# Helix-Led Recognition of a Cupin Surface by a Three-Helix Minibinder

The target is Cupin, from Corynebacterium, and the binder is a minibinder of 68 residues.

Target sequence: MADWTYIDGLADAHPGIEKTNYEIPRTDIKQAKPEVDLRGVTDGARVIRLAFRDGDVMPDHHAAAPILIMGQTGTVDISVEGADAPVTVTPGTGLHIGAKITHSLTALESATVTLLVLD

Starting binder sequence: SEENLTEEEKELVKYFANVWIEFILFDGLGDLSEEKQAEIMFEKIKEYVGGDAKYALKILKQVLKRLQ

Every structure and every effect described here is computed, not measured: each reported effect rests on how a structure prediction model scores the interface.

## Helix 1 and the end of helix 3

The starting design serves as the first baseline. The first variant carries two substitutions on binder helix 1, K14N and F26Y. Together they appear detrimental to predicted binding, and the baseline stands. Lys14 sits near target Arg39, a like charge, whereas Asn14 only grazes target Asp37. Phe26 lies against target Lys33, Pro34, Val36 and Met58; Tyr26 keeps Lys33 and Met58, gains Pro59, and loses Pro34 and Val36. The added hydroxyl may suit this largely apolar patch poorly, but the pair does not separate the two effects.

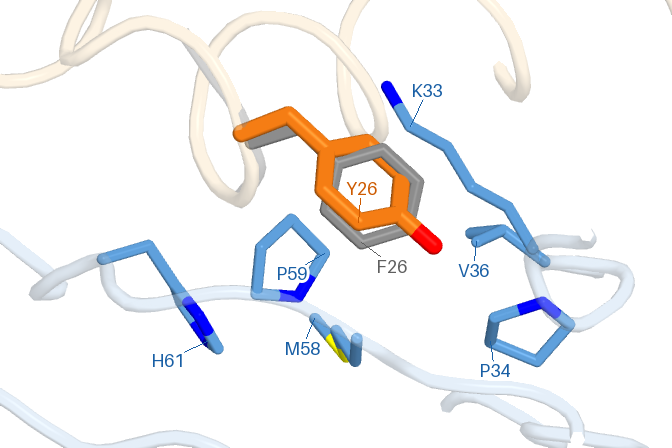
Close-up of F26Y, with the old side chain gray, the new one orange and target residues including Val36, Met58 and Pro59 blue. These views use one predicted model apiece and draw its polar contacts as dashes; the text goes by what most predictions agree on, which may be fewer bonds.

The next variant makes one substitution, L67E, near the end of binder helix 3. Status of L67E: predicted affinity much diminished versus the baseline, which is kept. The backbone of Leu67 hydrogen-bonds to target Arg46, but with Glu67 the model finds no placement it can trust. The position probably favors leucine's modest, apolar side chain over a charged one.

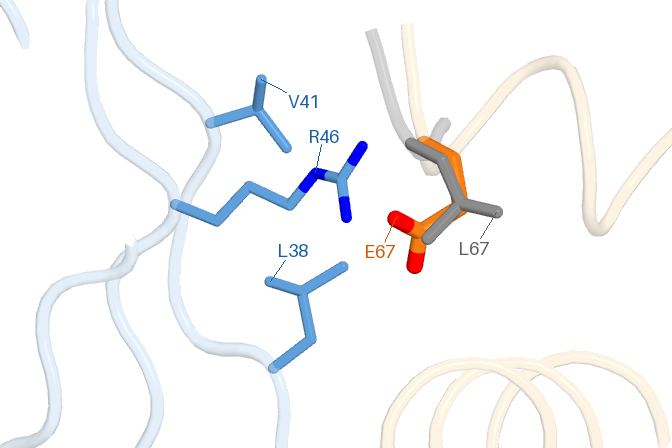
Close-up of L67E, showing the old and new side chains with target Leu38, Val41 and Arg46.

N18S is a substitution in the middle of helix 1. In the event of N18S, affinity for the target will probably decrease, and by a large margin, so the baseline is unchanged. The side chain of Asn18 hydrogen-bonds to target Asp37 and to the backbone of target Leu38, and also rests against Asp37. With Ser18 no reliable pose emerges. Serine is polar too, but it is shorter and lacks the amide, which may leave it unable to replace these contacts.

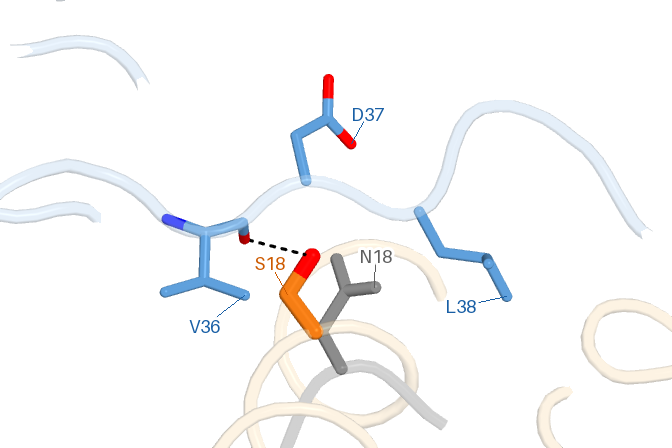
Close-up of N18S, showing the old and new side chains with target Val36, Asp37 and Leu38.

The following variant revisits both positions, with N18Y and L67W together. If these substitutions are made, the binder is predicted to bind the target far worse, and the baseline remains. Again the model settles on no dependable pose, so neither new side chain can be assigned a contact. Both replacements are large aromatics, and their bulk may be poorly tolerated, though the result cannot be divided between them.

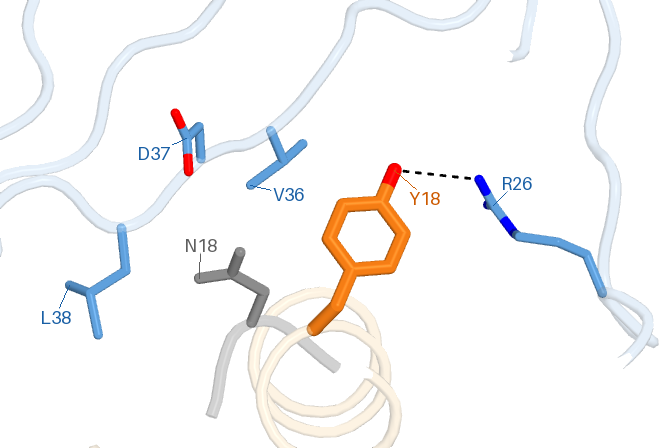
Close-up of N18Y, showing the old and new side chains with target Arg26, Val36, Asp37 and Leu38.

F26M returns to helix 1 as a single substitution. It appears beneficial to predicted binding, and Met26 is carried forward in a new baseline. Phe26 touches target Lys33, Pro34, Val36 and Met58; Met26 instead lies against Met58 and His61. Elsewhere, the side chain of binder Tyr15 gains a hydrogen bond to the backbone of target Tyr22, and Asn18 gains both a hydrogen bond to the backbone of Val36 and packing against it, while Leu25 gives up its own contact with Val36. Methionine is apolar and flexible, which may help it settle beside Met58.

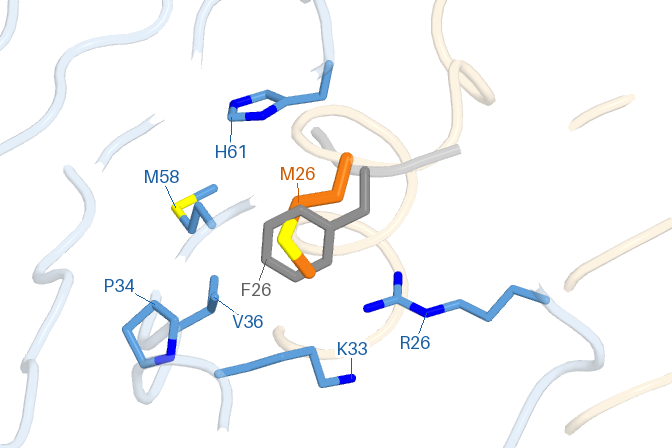
Close-up of F26M, showing the old and new side chains with target residues including Val36, Met58 and His61.

R66Y is made on helix 3, beside Leu67. Status of R66Y: predicted affinity diminished versus the baseline, which stays as it was. Arg66 only brushes target Leu38 and Val41, whereas Tyr66 packs firmly against Leu38. The backbone hydrogen bond from binder Leu25 to target His61 disappears. The local contact looks stronger, so the contacts alone do not account for the decline.

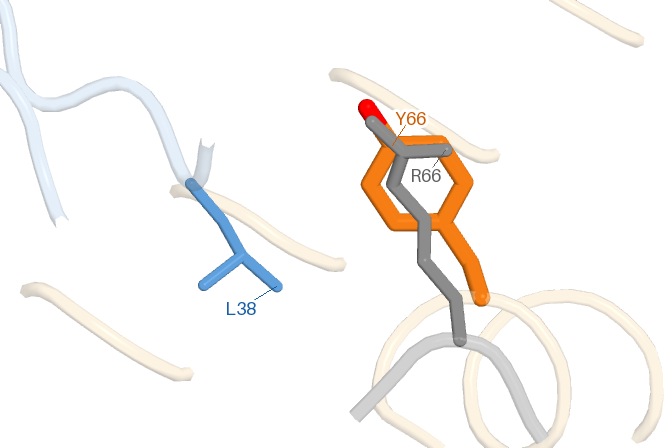
Close-up of R66Y, showing the old and new side chains with target Leu38.

## Helix 1 across the strands, and helix 2

The next variant combines Y15H and I24L on helix 1. In the event of this pair, affinity for the target will probably stay put, and the baseline is retained. Tyr15 packs on target Tyr22 and hydrogen-bonds to its backbone; His15 merely skims Tyr22 and Ile24. Leu24, like Ile24 before it, lightly touches target Arg46, His62 and Ala63. Asn18 also loses its contacts with Val36. The modelled affinity evidently tolerates these losses, at least in this combination.

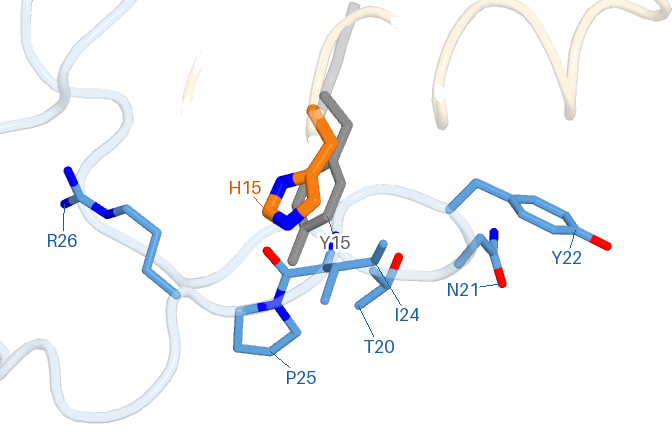
Close-up of Y15H, showing the old and new side chains with target residues including Thr20, Tyr22 and Ile24.

I21F and I24L are then made together. If they are made, the binder is predicted to bind the target far worse; the baseline is not replaced. Ile21 packs on target Val36 and Ile48, while Phe21 shifts to Leu38, Arg46 and Ile48. Leu24 now touches only His62, and Tyr15 loses its hydrogen bond to the backbone of Tyr22. Since I24L was also part of the preceding, neutral pair, the larger aromatic at position 21 is the likelier problem, but no variant isolates it.

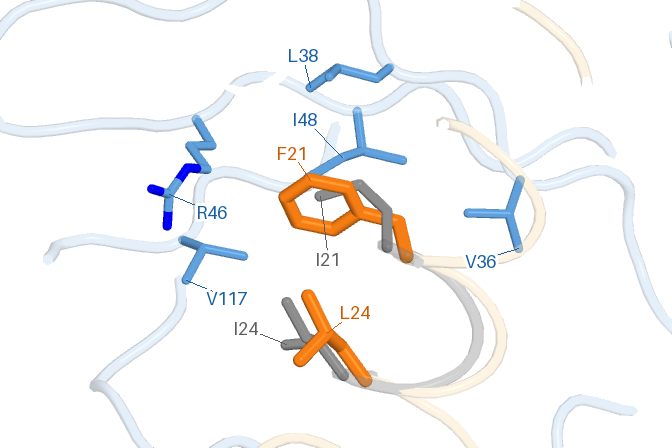
Close-up of I21F and I24L, showing the old and new side chains with target residues including Val36, Leu38, Arg46 and Ile48.

L25M is a single substitution one turn beyond Ile21. It appears detrimental to predicted binding, so Leu25 stays in the baseline. Leu25 packs on target Ile48 and Leu115, and its backbone hydrogen-bonds to His61. Met25 keeps Leu115, adds Leu50 and Met58, and loses the other two contacts. Binder Arg66 gains a hydrogen bond to the backbone of Leu38, while Tyr15 loses its bond to the backbone of Tyr22. Methionine's longer, more flexible chain may fit less well here, although the contacts give no decisive reason.

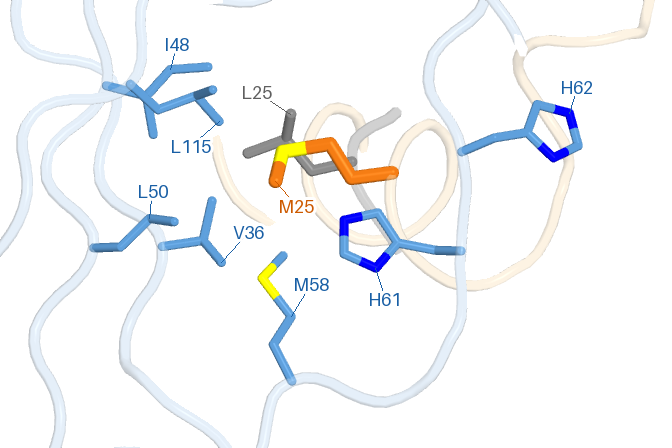
Close-up of L25M, showing the old and new side chains with target residues including Ile48, Met58, His61 and Leu115.

Attention moves to helix 2 with K44N and Y48S. Status of the pair: predicted affinity retained from the baseline, which is left unchanged. Neither Lys44 nor Asn44 holds a steady contact with the target. Tyr48 just grazes target Asn21, and Ser48 does not reach it reliably. With so little contact to lose, a flat result is unsurprising.

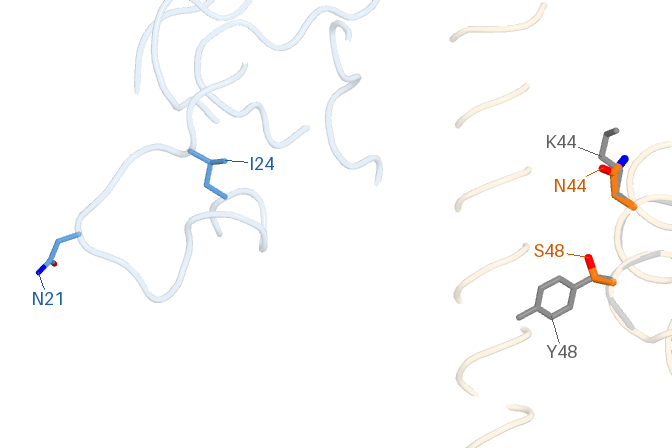
Close-up of Y48S and K44N, showing the old and new side chains with target Asn21 and Ile24.

L25I tries another aliphatic side chain at position 25. In the event of L25I, affinity for the target will probably stay put, and Leu25 is kept in the baseline. Ile25 packs on target Val36, Met58 and Leu115, giving up Ile48 and the backbone hydrogen bond to His61. Ile21 gains Leu38, while Asn18 no longer packs on Val36. Leucine and isoleucine are equally apolar and similar in size, which may explain why the exchange is tolerated.

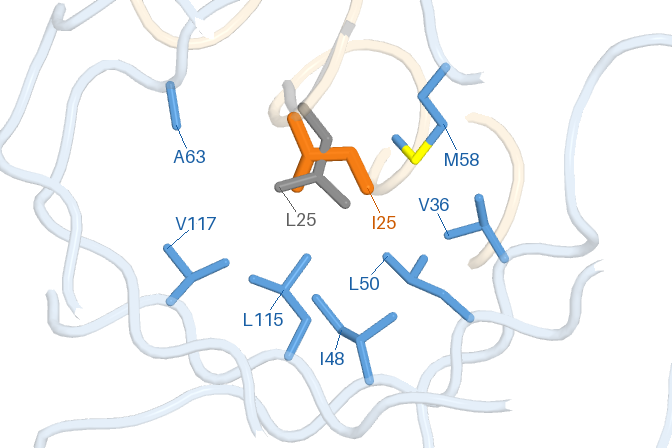
Close-up of L25I, showing the old and new side chains with target residues including Val36, Met58 and Leu115.

## Charged and apolar positions along helix 1

Y15D and I24E place two acidic side chains on helix 1. If they are made, the binder is predicted to bind the target better, and both enter the new baseline. Tyr15 packs on target Tyr22 and hydrogen-bonds to its backbone; Asp15 keeps the packing and forms a salt bridge with target Lys19. Ile24 makes only light contacts, whereas Glu24 forms a salt bridge with target Arg46, despite lying near the like-charged Asp119. Ile21 gains Leu38, while Leu25 loses Leu115 and its backbone bond to His61. Pairing acids with basic target residues plausibly helps, though the credit is shared.

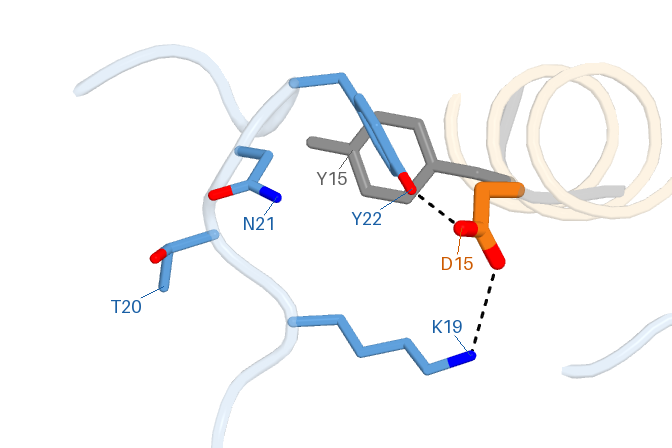
Close-up of Y15D, showing the old and new side chains with target Lys19, Thr20, Asn21 and Tyr22.

E11V and E22V replace two acidic side chains on the same helix. The pair appears beneficial to predicted binding, and both valines join the baseline. Glu11 has a salt bridge with target Lys19, and Val11 makes no steady contact in its place. Glu22 has a salt bridge with target Arg26 and packs on Val36; Val22 keeps only the packing. Met26 also gains Pro59. An apolar side chain may suit Val36 better than a charged one, but the two substitutions are not separated.

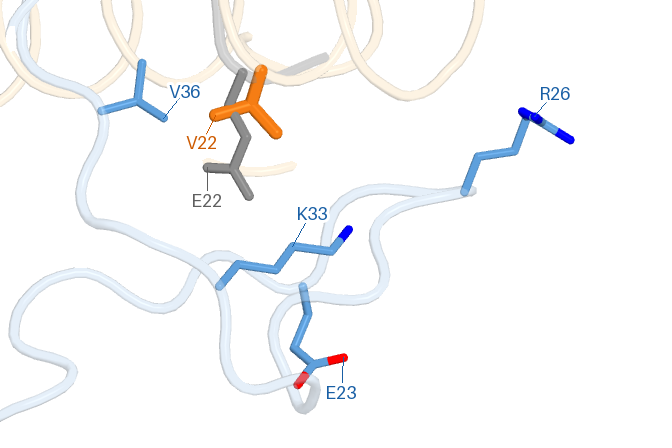
Close-up of E22V, showing the old and new side chains with target Glu23, Arg26, Lys33 and Val36.

The next variant pairs F23L with E24F. Status of the pair: predicted affinity much diminished versus the baseline, which is kept. Phe23 packs on target Arg26, while Leu23 only skims Ile24. Glu24 gives up its salt bridge with Arg46, and Phe24 finds no steady partner. The whole pose shifts, costing Phe16 its contact with Ile24 and Leu25 its contact with Met58. Losing the charge pairing may contribute, but the effects cannot be divided.

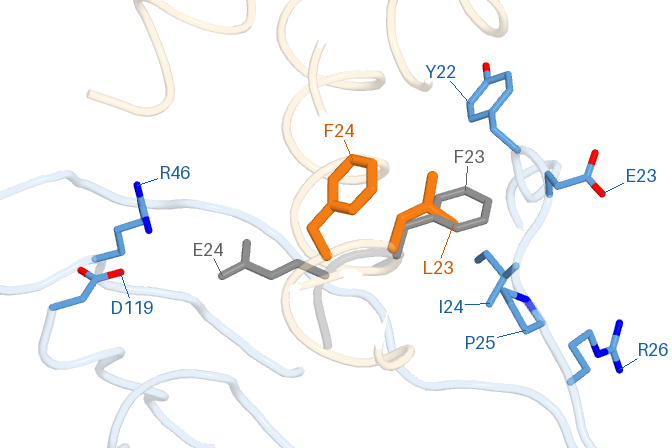
Close-up of E24F and F23L, showing the old and new side chains with target residues including Arg26, Arg46 and Asp119.

## Phe16, the loop and the helix 2 edge

F16M on helix 1 is combined with D31S in the loop that follows. In the event of this pair, affinity for the target will probably decrease, and greatly, so the baseline is unchanged. Phe16 packs on target Ile24; Asp31 hydrogen-bonds to target His62 and packs on it. Neither Met16 nor Ser31 keeps a steady contact. Serine's shorter, uncharged side chain may be a poor stand-in for aspartate, but the share of each substitution is unknown.

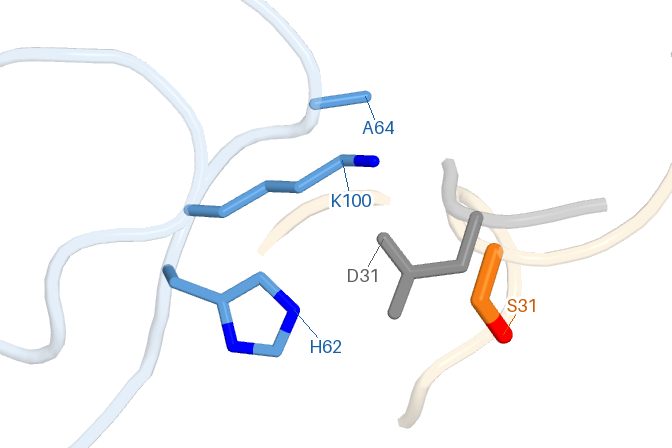
Close-up of D31S, showing the old and new side chains with target His62, Ala64 and Lys100.

N18P and Y48E are made together on helices 1 and 2. If they are made, the binder is predicted to bind the target far worse, and the baseline stays. Asn18 hydrogen-bonds to Asp37 and to the backbone of Val36 and Leu38, and packs on Val36 and Asp37; Tyr48 packs on Tyr22. The variant yields no trustworthy pose. Proline cannot supply the side-chain hydrogen bonds and tends to disrupt helices, a likely contributor, while the part played by Glu48 is unresolved.

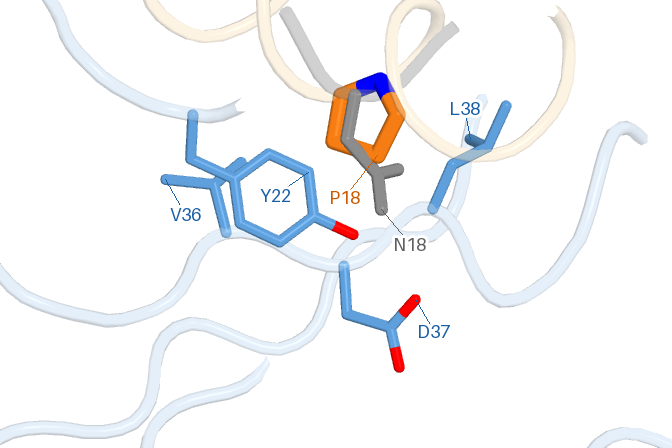
Close-up of N18P, showing the old and new side chains with target Tyr22, Val36, Asp37 and Leu38.

D31H and K44F form another pair. Together they appear strongly detrimental to predicted binding, and the baseline is retained. His31 still hydrogen-bonds to target His62 and packs on it, as Asp31 does. Phe44 gains packing on target Ile24 where Lys44 has no steady contact, and binder Asp27 gains a salt bridge with Arg26. These contacts do not explain so large a loss.

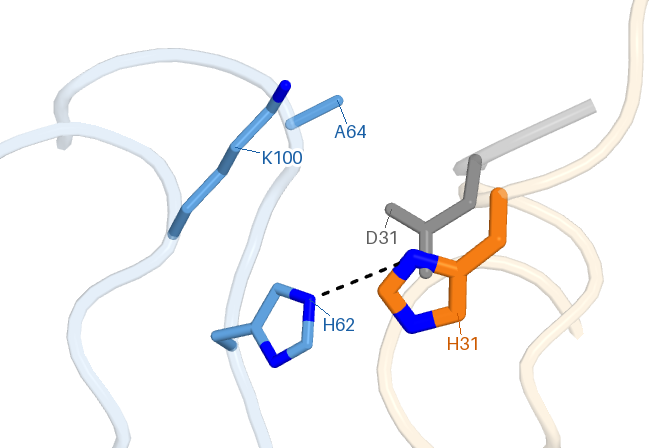
Close-up of D31H, showing the old and new side chains with target His62, Ala64 and Lys100.

V19I is a single substitution on helix 1. Status of V19I: predicted affinity retained from the baseline, in which Val19 remains. Both side chains pack on target Ile24. They are apolar and differ by one carbon, so a similar result is reasonable.

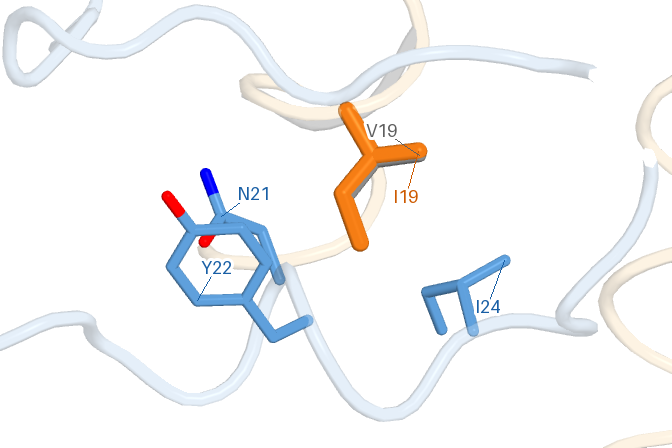
Close-up of V19I, showing the old and new side chains with target Asn21, Tyr22 and Ile24.

## The resulting complex

The best design overall is the baseline set by E11V and E22V, which also carries F26M, Y15D and I24E. It is predicted to bind far better than the starting design, with a confidently modelled interface.

Final binder sequence: SEENLTEEEKVLVKDFANVWIVFELMDGLGDLSEEKQAEIMFEKIKEYVGGDAKYALKILKQVLKRLQ

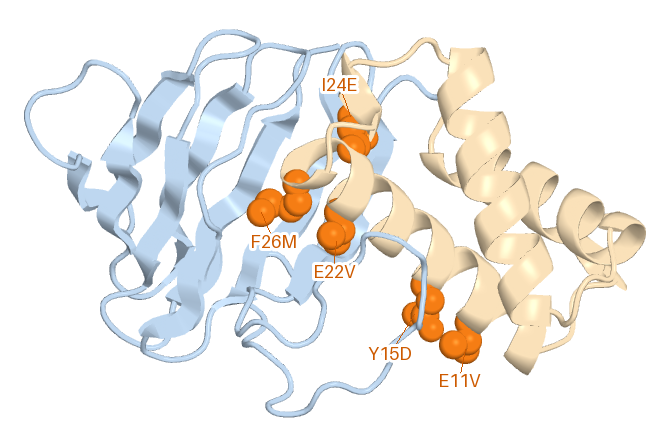
The whole final complex, with the target pale blue, the binder pale orange and the side chains that differ from the start shown as orange spheres.

## What this target wants from a binder

The predictions favor a binder whose first helix carries most of the interface. At its center, position 18 calls for asparagine, which reaches Asp37 and the backbone of Val36 and Leu38; serine alone fails badly, and the variants containing tyrosine or proline do too. Around it, the strands favor compact apolar side chains: isoleucine at 21, leucine or isoleucine at 25, and probably valine at 22. Methionine is favored at 26, beside Met58, Pro59 and His61, but not at 25. Valine and isoleucine serve equally at 19, against Ile24.

Acidic side chains are favored only in certain places. Glu24 pairs with Arg46, and Asp15 is part of the same improvement, although its salt bridge with Lys19 is absent from the final interface. Glu11 and Glu22 show that a salt bridge is no guarantee of value, since the pair that removes both is predicted to improve binding. Asp31, beside His62, is best left alone, as is Phe16; their replacements were tested only in combination.

Beyond helix 1, the predictions favor keeping Leu67 and Arg66. Asparagine at 44 with serine at 48 is tolerated, but phenylalanine at 44 and glutamate at 48 occur only in failing pairs and remain unresolved. The main things to avoid are losing Asn18, placing bulky aromatics at 21 or 24, and judging a substitution by its new contacts alone.